# Mutating a nanobody against an acidic patch of a DUF2829 protein

An aspartate, set in a loop beside two glutamates, is the most distinctive residue of this site on a DUF2829 domain-containing protein from Bacteroidales. Near this acidic patch lie short strands and a helix bearing phenylalanines. The binder is a nanobody (VHH) of 117 residues, numbered sequentially rather than by an antibody scheme.

Target sequence: MTKSEALKAMQEGQKVTHRFFTSHEWMTIENGKILFEDGGTCTISDFFHFRSDSIWENGWELYTNTNNHGNK

Starting nanobody: QVQLQESGGGLVQPGGSLRLSCAASGFTFSDYRMRWYRQAPGEEREFVAFISSSGDRINYADSVKGRFTISRDNGKNTLYLQMNSLKPEDTAVYFCVARDGAGRNSWGQGTQVTVSS

Here is the predicted structure of the unmutated complex.
């Protein structure tokens, strides 16, 4: 999914991951800020300030609560 | 400049134990969320454990729950992973990871853990 689709999904309370995230990394939007899986937060602007390359425009997907991303 | 150095890896038999350490420097360790990841040959890096900056929130991958314990000593700038009841599938390079406020990860070089009879 695209960045725009991922932002919309997060604004609706869904968790997303990216192909360059490691396993169990997800994020969502809560109270207008990025919320990470470890409880950390940052602004949407700050998150994308460091991720401005075109690789971040795509490669997003909904995070599913599977046992492992490495499927054993 | 975040610097992370893992140690304590080695060769151990199934059912054995190891304690990994990660020495941190070049940043305010007590402000960083810390993690262990592992990578087996030919596999992607896999989450193992997380600990919050104060140590009040901890989470584990399902595959290691009940066997591994993450901890930190903010006075010594050191992260730990106690690994008990080790299995062959735990064989991997184990990485210490520091995570900043924007969710960027800084990685150590890794320490090899091999579980084999």
């Amino acid at each position: 999914m695209t960045k725009s689709e991922a932002l919309k999904a997060m604004q609706e309370g869904q968790k997303v991951t990216h192909r360059f995230f490691t396993s169990h990394e997800w994020m969502t939007i809560e109270n207008g800020k990025i919320l990470f899986e470890d409880g950390g937060t940052c602004t949407i602007s700050d998150f994308f300030h460091f991720r401005s390359d075109s690789i971040w425009e795509n490669g997003w997907e909904l995070y599913t609560n599977t046992n492992n991303h490495g499927n054993k | 400049q975040v610097q992370l150095q893992e140690s304590g890896g080695g060769l151990v038999q199934p059912g054995g134990s190891l304690r990994l350490s990660c020495a941190a420097s070049g940043f305010t360790f007590s402000d960083y969320r810390m993690r262990w990841y592992r990578q087996a040959p030919g596999e992607e890096r896999e989450f193992v454990a997380f600990i919050s900056s104060s140590g009040d929130r901890i989470n584990y991958a399902d595959s290691v729950k009940g066997r591994f314990t993450i901890s930190r000593d903010n006075g010594k700038n050191t992260l730990y992973l106690q690994m008990n009841s080790l299995k062959p599938e735990d064989t991997a390079v184990y990485f210490c990871v520091a995570r900043d406020g924007a969710g960027r990860n800084s990685w150590g070089q890794g320490t090899q853990v091999t579980v084999s009879s």

In the starting complex, the binder's R33, R35 and R99 form salt bridges with the patch, which consists of target D38, E25 and E37. The binder's CDR3 reaches target F50 and R51, while its framework meets the target loop from T22 to H24.

All structures here are computed, and calculation rather than experiment decides whether a mutation strengthens binding, weakens it or leaves it alone. Each trial is compared with the template, the best design up to that point. Mutations always refer to the binder.

## Trial 1: S53->T/A102->V

S53 in CDR2 has no steady contact with the target. A102 in CDR3 rests against target F50 and forms a backbone hydrogen bond with R51. With both mutations, predicted affinity is higher, and the variant becomes the template.

T53 remains out of contact, whereas V102 keeps the alanine's interactions and also reaches target C42 and D46. The binder's N59 gains a hydrogen bond to target H24. Fuller packing by the branched valine is a plausible cause, although the two mutations are not tested separately.

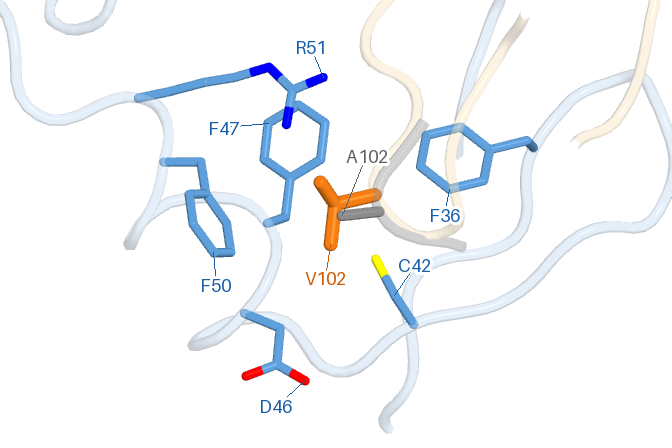
A102->V beside target C42, D46, F50 and R51, with the old side chain gray, the new one orange and target residues blue. Here and below, any dashes link polar atoms that lie close in one sampled model; the text follows the consensus of the predictions, so the two can differ.

## Trial 2: G101->S

G101 in CDR3 only grazes target F36, T41 and C42. The serine variant outperforms the template in silico and replaces it.

S101 touches the same residues just as lightly, so contacts do not explain the gain. Serine allows fewer backbone conformations than glycine and may steady the loop.

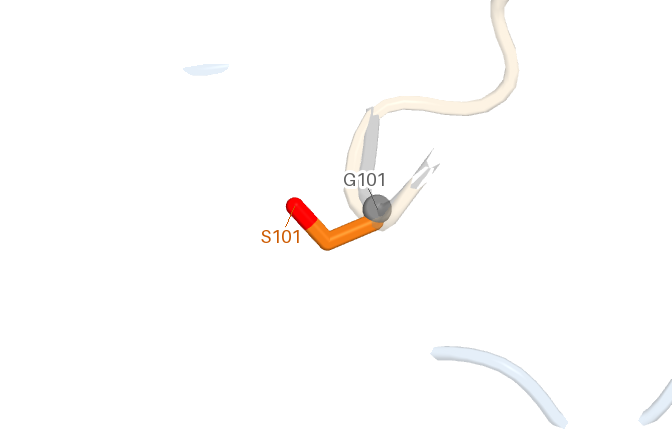
G101->S, with no target residue close enough to be drawn.

## Trial 3: S52->Y

S52 in CDR2 lies at the fringe of target D38. With tyrosine here, computed binding is about the same, and the template is retained.

The ring does reach target G39, but this added contact at the rim of the site appears to be worth little.

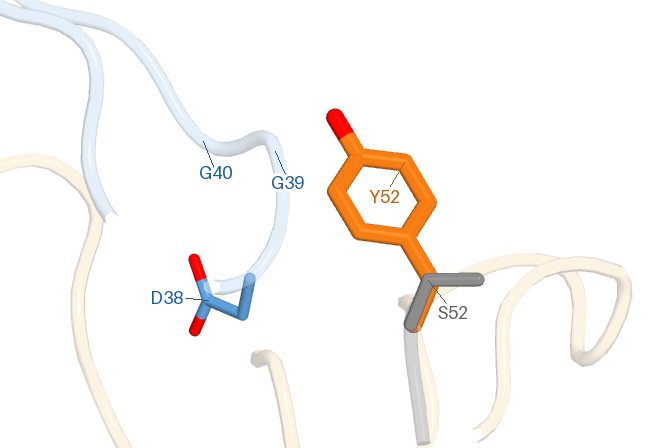
S52->Y near target D38, G39 and G40.

## Trial 4: R99->N

R99 in CDR3 lies against target E25 and F36 and forms salt bridges with E25, E37 and D38. Predicted affinity is far lower with asparagine, and the mutation is dropped.

The variant cannot be placed on the target with confidence. A short, neutral amide presumably leaves the three carboxylates without the positive charge they shared.

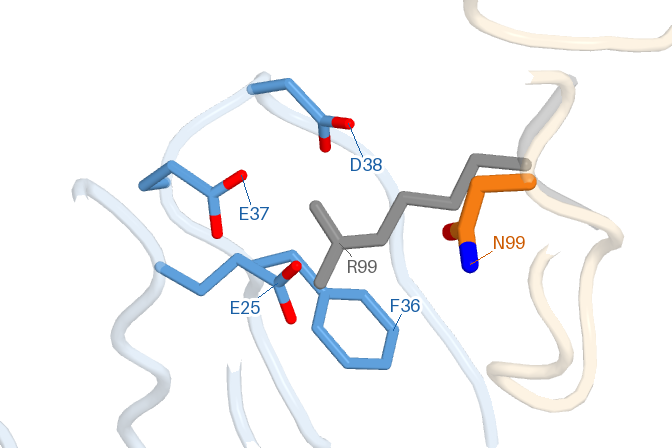
R99->N, overlaid on the template's pose, with target E25, F36, E37 and D38.

## Trial 5: R33->M/R99->P

R33 in CDR1 contacts target G40 and forms a salt bridge with D38, while R99 pairs with all three acids. The double mutant underperforms badly in silico and is set aside.

No reliable complex emerges. Two positive charges disappear from the acidic patch, and proline may also distort CDR3, but the loss cannot be apportioned between the mutations.

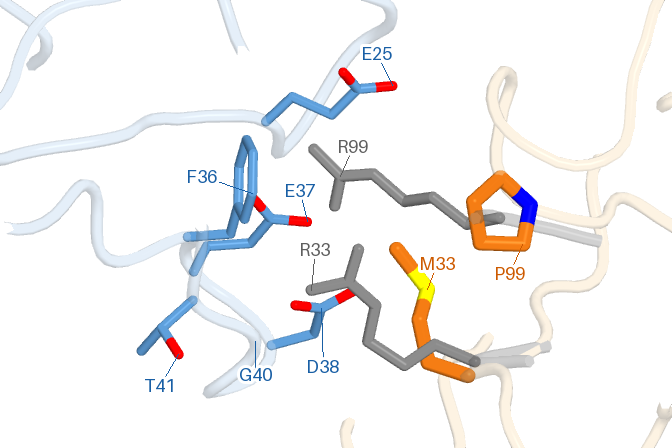
R33->M/R99->P, overlaid on the template's pose, with target E25, E37, D38 and G40.

## Trial 6: R33->K/G103->S

R33 spans target D38 and G40, and G103 in CDR3 makes a backbone hydrogen bond with target R51. Computed binding goes down sharply, so neither mutation is kept.

K33 preserves the salt bridge with D38 but no longer reaches G40. S103 keeps the hydrogen bond and now touches target F36, which the binder's R99 ceases to contact. Lysine may fit less well than arginine, or serine may crowd R99; this trial cannot distinguish the two.

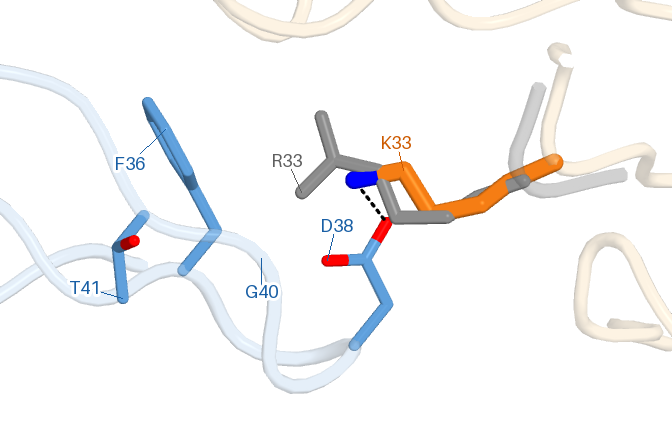
R33->K with target F36, D38, G40 and T41.

## Trial 7: F50->L/S101->L

The binder's F50, in CDR2, sits against target H24, E37 and D38, while S101 skims F36, T41 and C42. Predicted affinity is essentially unchanged, and the template stands.

L50 retains only the D38 contact, L101 engages no more than serine did, and R99 loses touch with target F36. These losses seem tolerable, unless one mutation is offsetting the other.

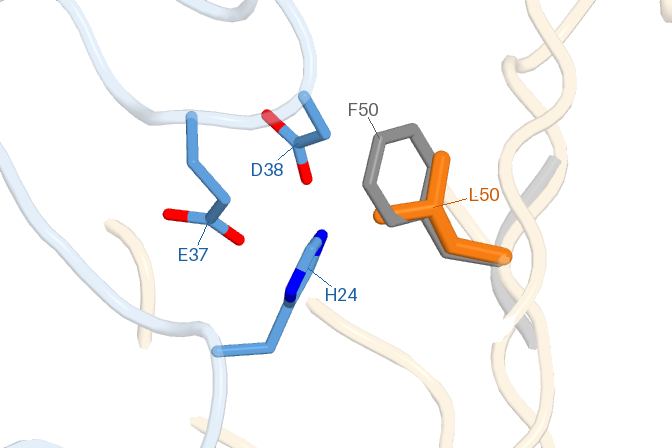
F50->L in the binder, with target H24, E37 and D38.

## Trial 8: R99->S

R99 supplies a positive charge to target E25, E37 and D38 and leans on F36. The serine variant falls far below the template in silico and is discarded.

Its binding mode is uncertain. As with asparagine, the likely problem is the missing charge and reach, which a small hydroxyl group cannot replace.

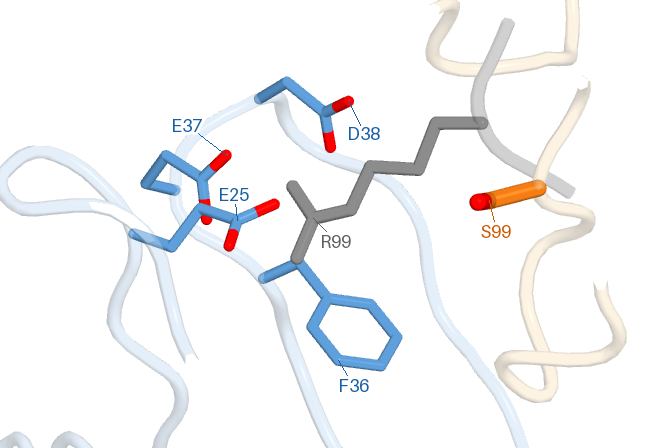
R99->S with target E25, F36, E37 and D38.

## Trial 9: R57->Q

R57 in CDR2 lies along target D38 and G39. Computed binding goes down with glutamine, so arginine stays.

Q57 only brushes D38, and R99 again loses its contact with target F36. Even without a salt bridge, a long cationic side chain probably suits the edge of this acidic loop better than a neutral one.

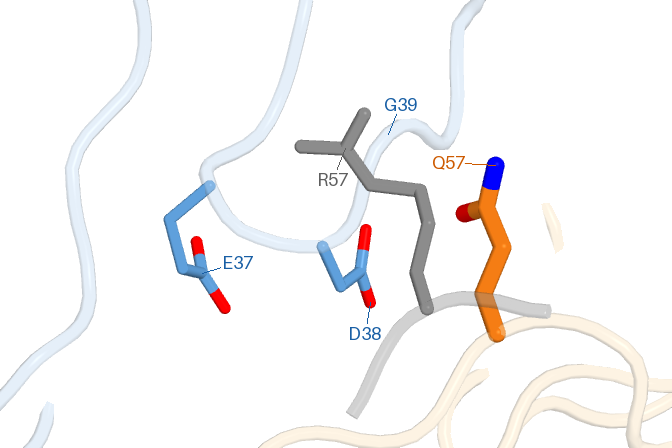
R57->Q with target E37, D38 and G39.

## Trial 10: V102->M/R104->H

V102 nestles against target C42, D46 and F50 and bonds to R51 through the backbone. R104, also in CDR3, rests on target F50. Predicted affinity is much lower for this pair, which is not carried forward.

The model gives no dependable placement. Methionine may be too long for the space valine fills, and histidine may cover the target's phenylalanine poorly; either could be responsible.

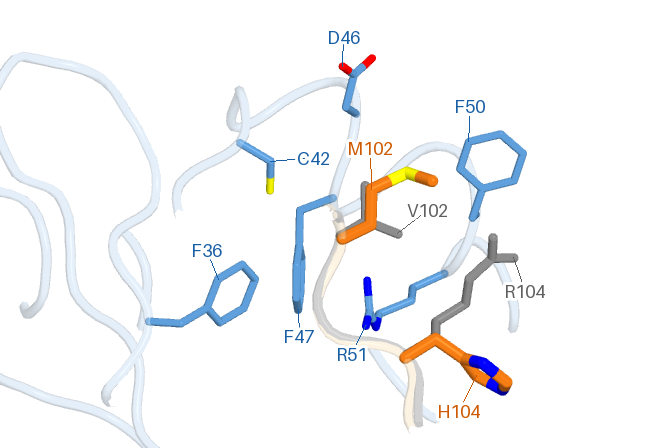
V102->M/R104->H with target C42, D46, F50 and R51.

## Trial 11: R35->K

In the template, R35 of CDR1 forms salt bridges with target E25 and E37. Computed binding goes up with lysine, and this variant is the new template.

K35 keeps both salt bridges. The framework residue R45 gains a backbone hydrogen bond with target S23, while R33 loses its contact with G40. A slimmer cation may fit more easily among the neighboring arginines, though the contacts alone do not settle the reason.

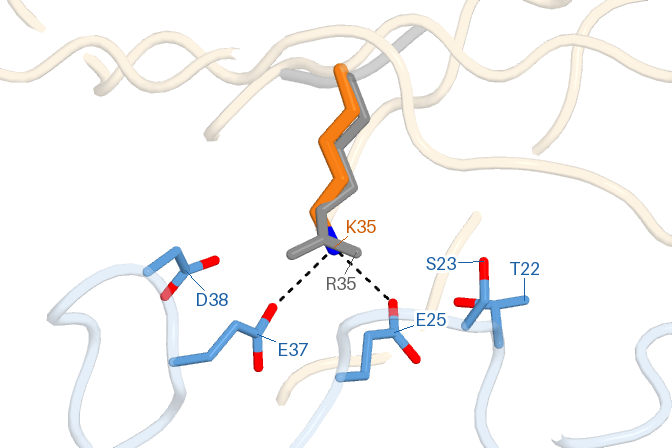
R35->K with target S23, E25, E37 and D38.

## Trial 12: R99->Q

R99 still bridges the three target acids and touches F36. With glutamine in its place, predicted affinity is far lower, and the template is unchanged.

No trustworthy complex is obtained. Glutamine is longer than asparagine or serine and can donate hydrogen bonds, so its similar result points toward the charge as the missing property.

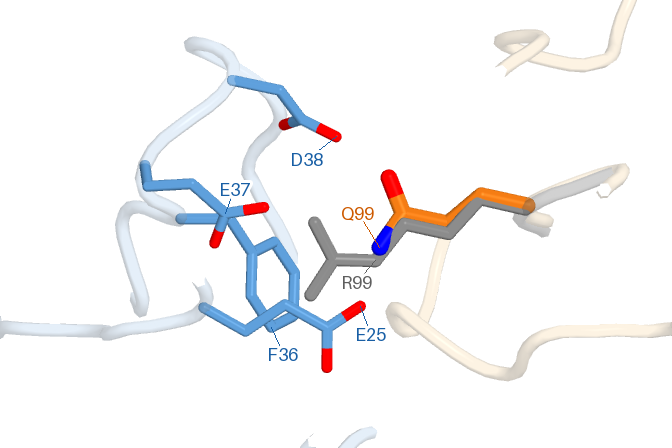
R99->Q, overlaid on the template's pose, with target E25, F36, E37 and D38.

## Trial 13: F50->W/S54->R

The binder's F50 now contacts only target D38, and S54, also in CDR2, makes no lasting contact. The double mutant outperforms the template in silico, and both mutations are carried forward.

W50 covers target E37 as well as D38, whereas R54 stays out of contact. R33 regains target G40, and R57 loses a hydrogen bond to the D38 backbone. The broader ring may pack better, and the added charge may attract the acidic patch from a distance, but neither effect is isolated.

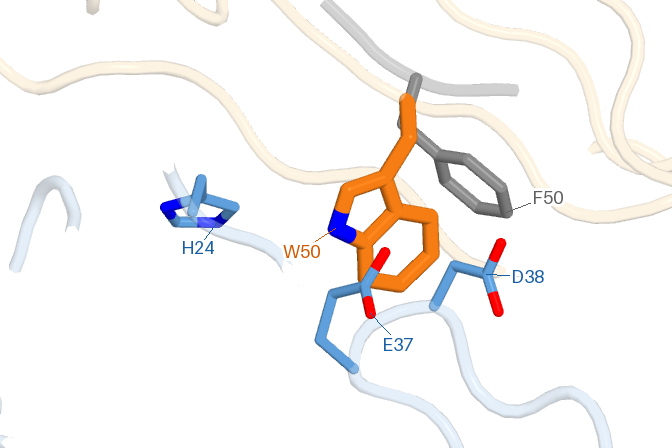
F50->W in the binder, with target H24, E37 and D38.

## Trial 14: R33->K

R33 lies across target D38 and G40, with a salt bridge to the aspartate. Computed binding goes down steeply with lysine, and the mutation is rejected.

This time no convincing pose is found. Charge alone is evidently insufficient here; arginine's flat guanidinium group may be needed to pair with D38 while covering G40. This mutation could therefore account for the loss in trial 6, and it contrasts with the same exchange at position 35.

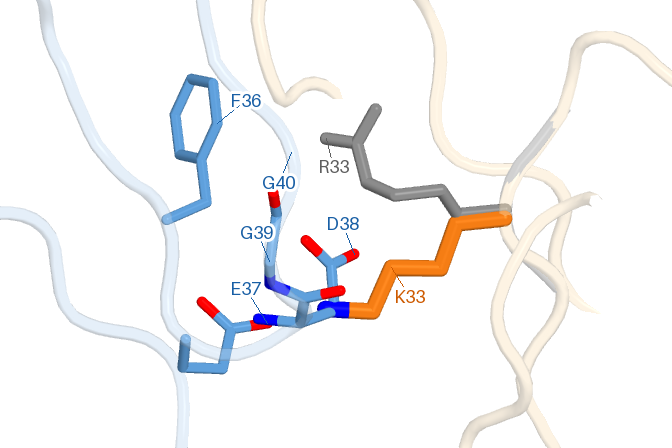
R33->K, overlaid on the template's pose, with target E37, D38, G39 and G40.

## Trial 15: R99->N/V102->M

In this template, R99 forms salt bridges with target E37 and D38 and contacts E25 and F36. V102 sits against target C42, D46 and F50. The pair underperforms by a wide margin in silico and is not adopted.

The complex is too uncertain to interpret. Since R99->N alone caused a large predicted loss earlier, the result says little about methionine.

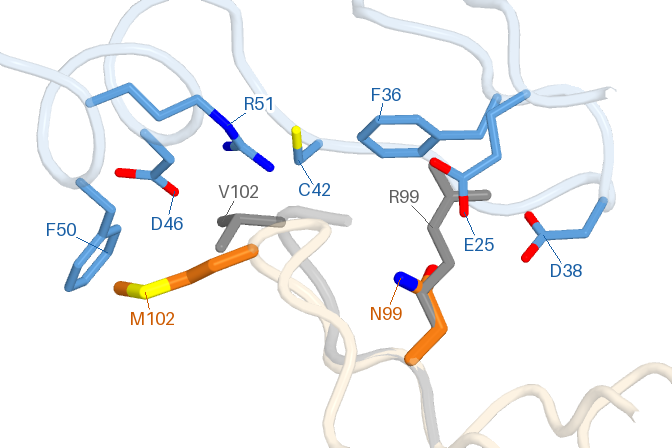
R99->N/V102->M, overlaid on the template's pose, with target E25, D38, C42 and F50.

## Trial 16: G103->E/R104->A

G103 holds a backbone hydrogen bond with target R51, and R104 lies over target F50. Predicted affinity is much lower, and both original residues remain.

The variant has no well-defined position on the target. Glutamate brings negative charge toward an acidic site, and alanine removes both a cation and most of the surface covering target F50. Either or both may matter.

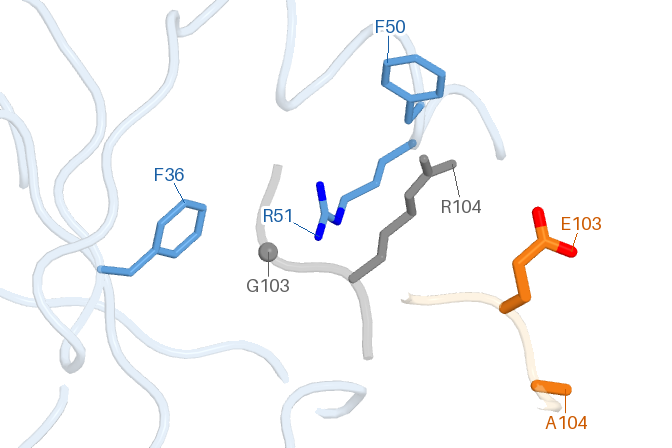
G103->E/R104->A, overlaid on the template's pose, with target F36, F50 and R51.

## Trial 17: R33->W/S101->Y

R33 pairs with target D38 and touches G40, while S101 makes only glancing contact with F36, T41 and C42. Computed binding goes down greatly, leaving the template in place.

W33 still covers D38 and G40 but cannot form the salt bridge, and Y101 reaches target C42 and D46. The added aromatic packing apparently cannot make up for the lost ion pair, although the tyrosine may carry a cost of its own.

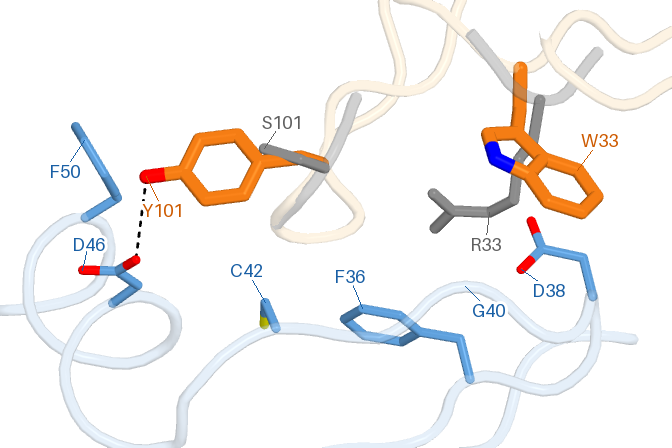
R33->W/S101->Y with target D38, G40, C42 and D46.

## Trial 18: R99->I/N105->L

R99 pairs with target E37 and D38, and N105 in CDR3 donates a hydrogen bond to target E25. This variant underperforms severely in silico and is abandoned.

No credible arrangement of the complex is found. Both mutations put hydrocarbon where carboxylates had polar partners, which is probably unfavorable. Given the other results at position 99, the separate role of N105 remains unknown.

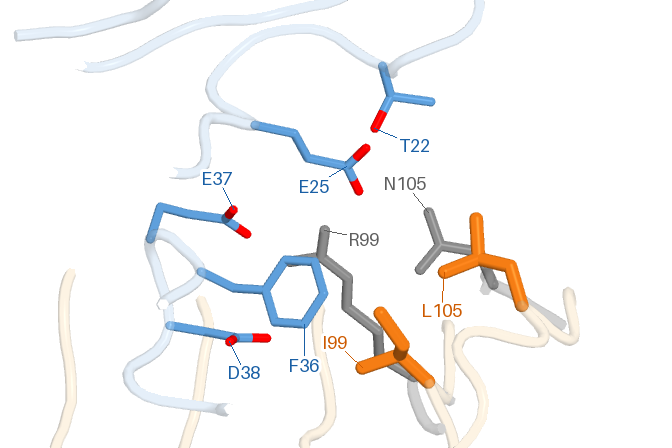
R99->I/N105->L, overlaid on the template's pose, with target E25, F36, E37 and D38.

## What the target asks of a binder

The best design is the template from trial 13, carrying R35->K/F50->W/S53->T/S54->R/G101->S/A102->V. Its modelled interface is confident, and its predicted affinity is far higher than that of the starting nanobody.

Final nanobody: QVQLQESGGGLVQPGGSLRLSCAASGFTFSDYRMKWYRQAPGEEREFVAWISTRGDRINYADSVKGRFTISRDNGKNTLYLQMNSLKPEDTAVYFCVARDSVGRNSWGQGTQVTVSS

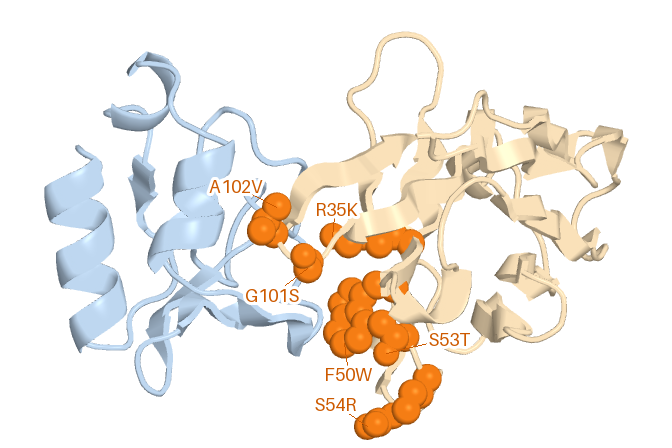
The final complex, with the target pale blue, the binder pale orange and the side chains that differ from the start as orange spheres.

Above all, the predictions favor well-fitted positive charges facing target E25, E37 and D38. Binder positions 33 and 99 call for arginine, position 35 does better with lysine, and position 57 prefers arginine to glutamine.

Around these charges, the favored design places a compact valine at 102 against target C42, D46 and F50, and a tryptophan at 50 over E37 and D38, though each arrived with a second mutation. Serine is preferred to glycine at 101. G103 and R104 hold target R51 and F50, and N105 bonds to E25, but these three were varied only in pairs. The binder's framework residues Y37, R45, F47 and W107 meet target T22 to H24 and were never mutated.

The predictions argue against neutral residues at 99, against replacing R33 even with lysine, and, less firmly, against disturbing positions 102 to 104 of the final design. Extra bulk is no substitute for a salt bridge: aromatic rings that add contacts bring no computed benefit at 52, and none at 101 when R33 is also lost.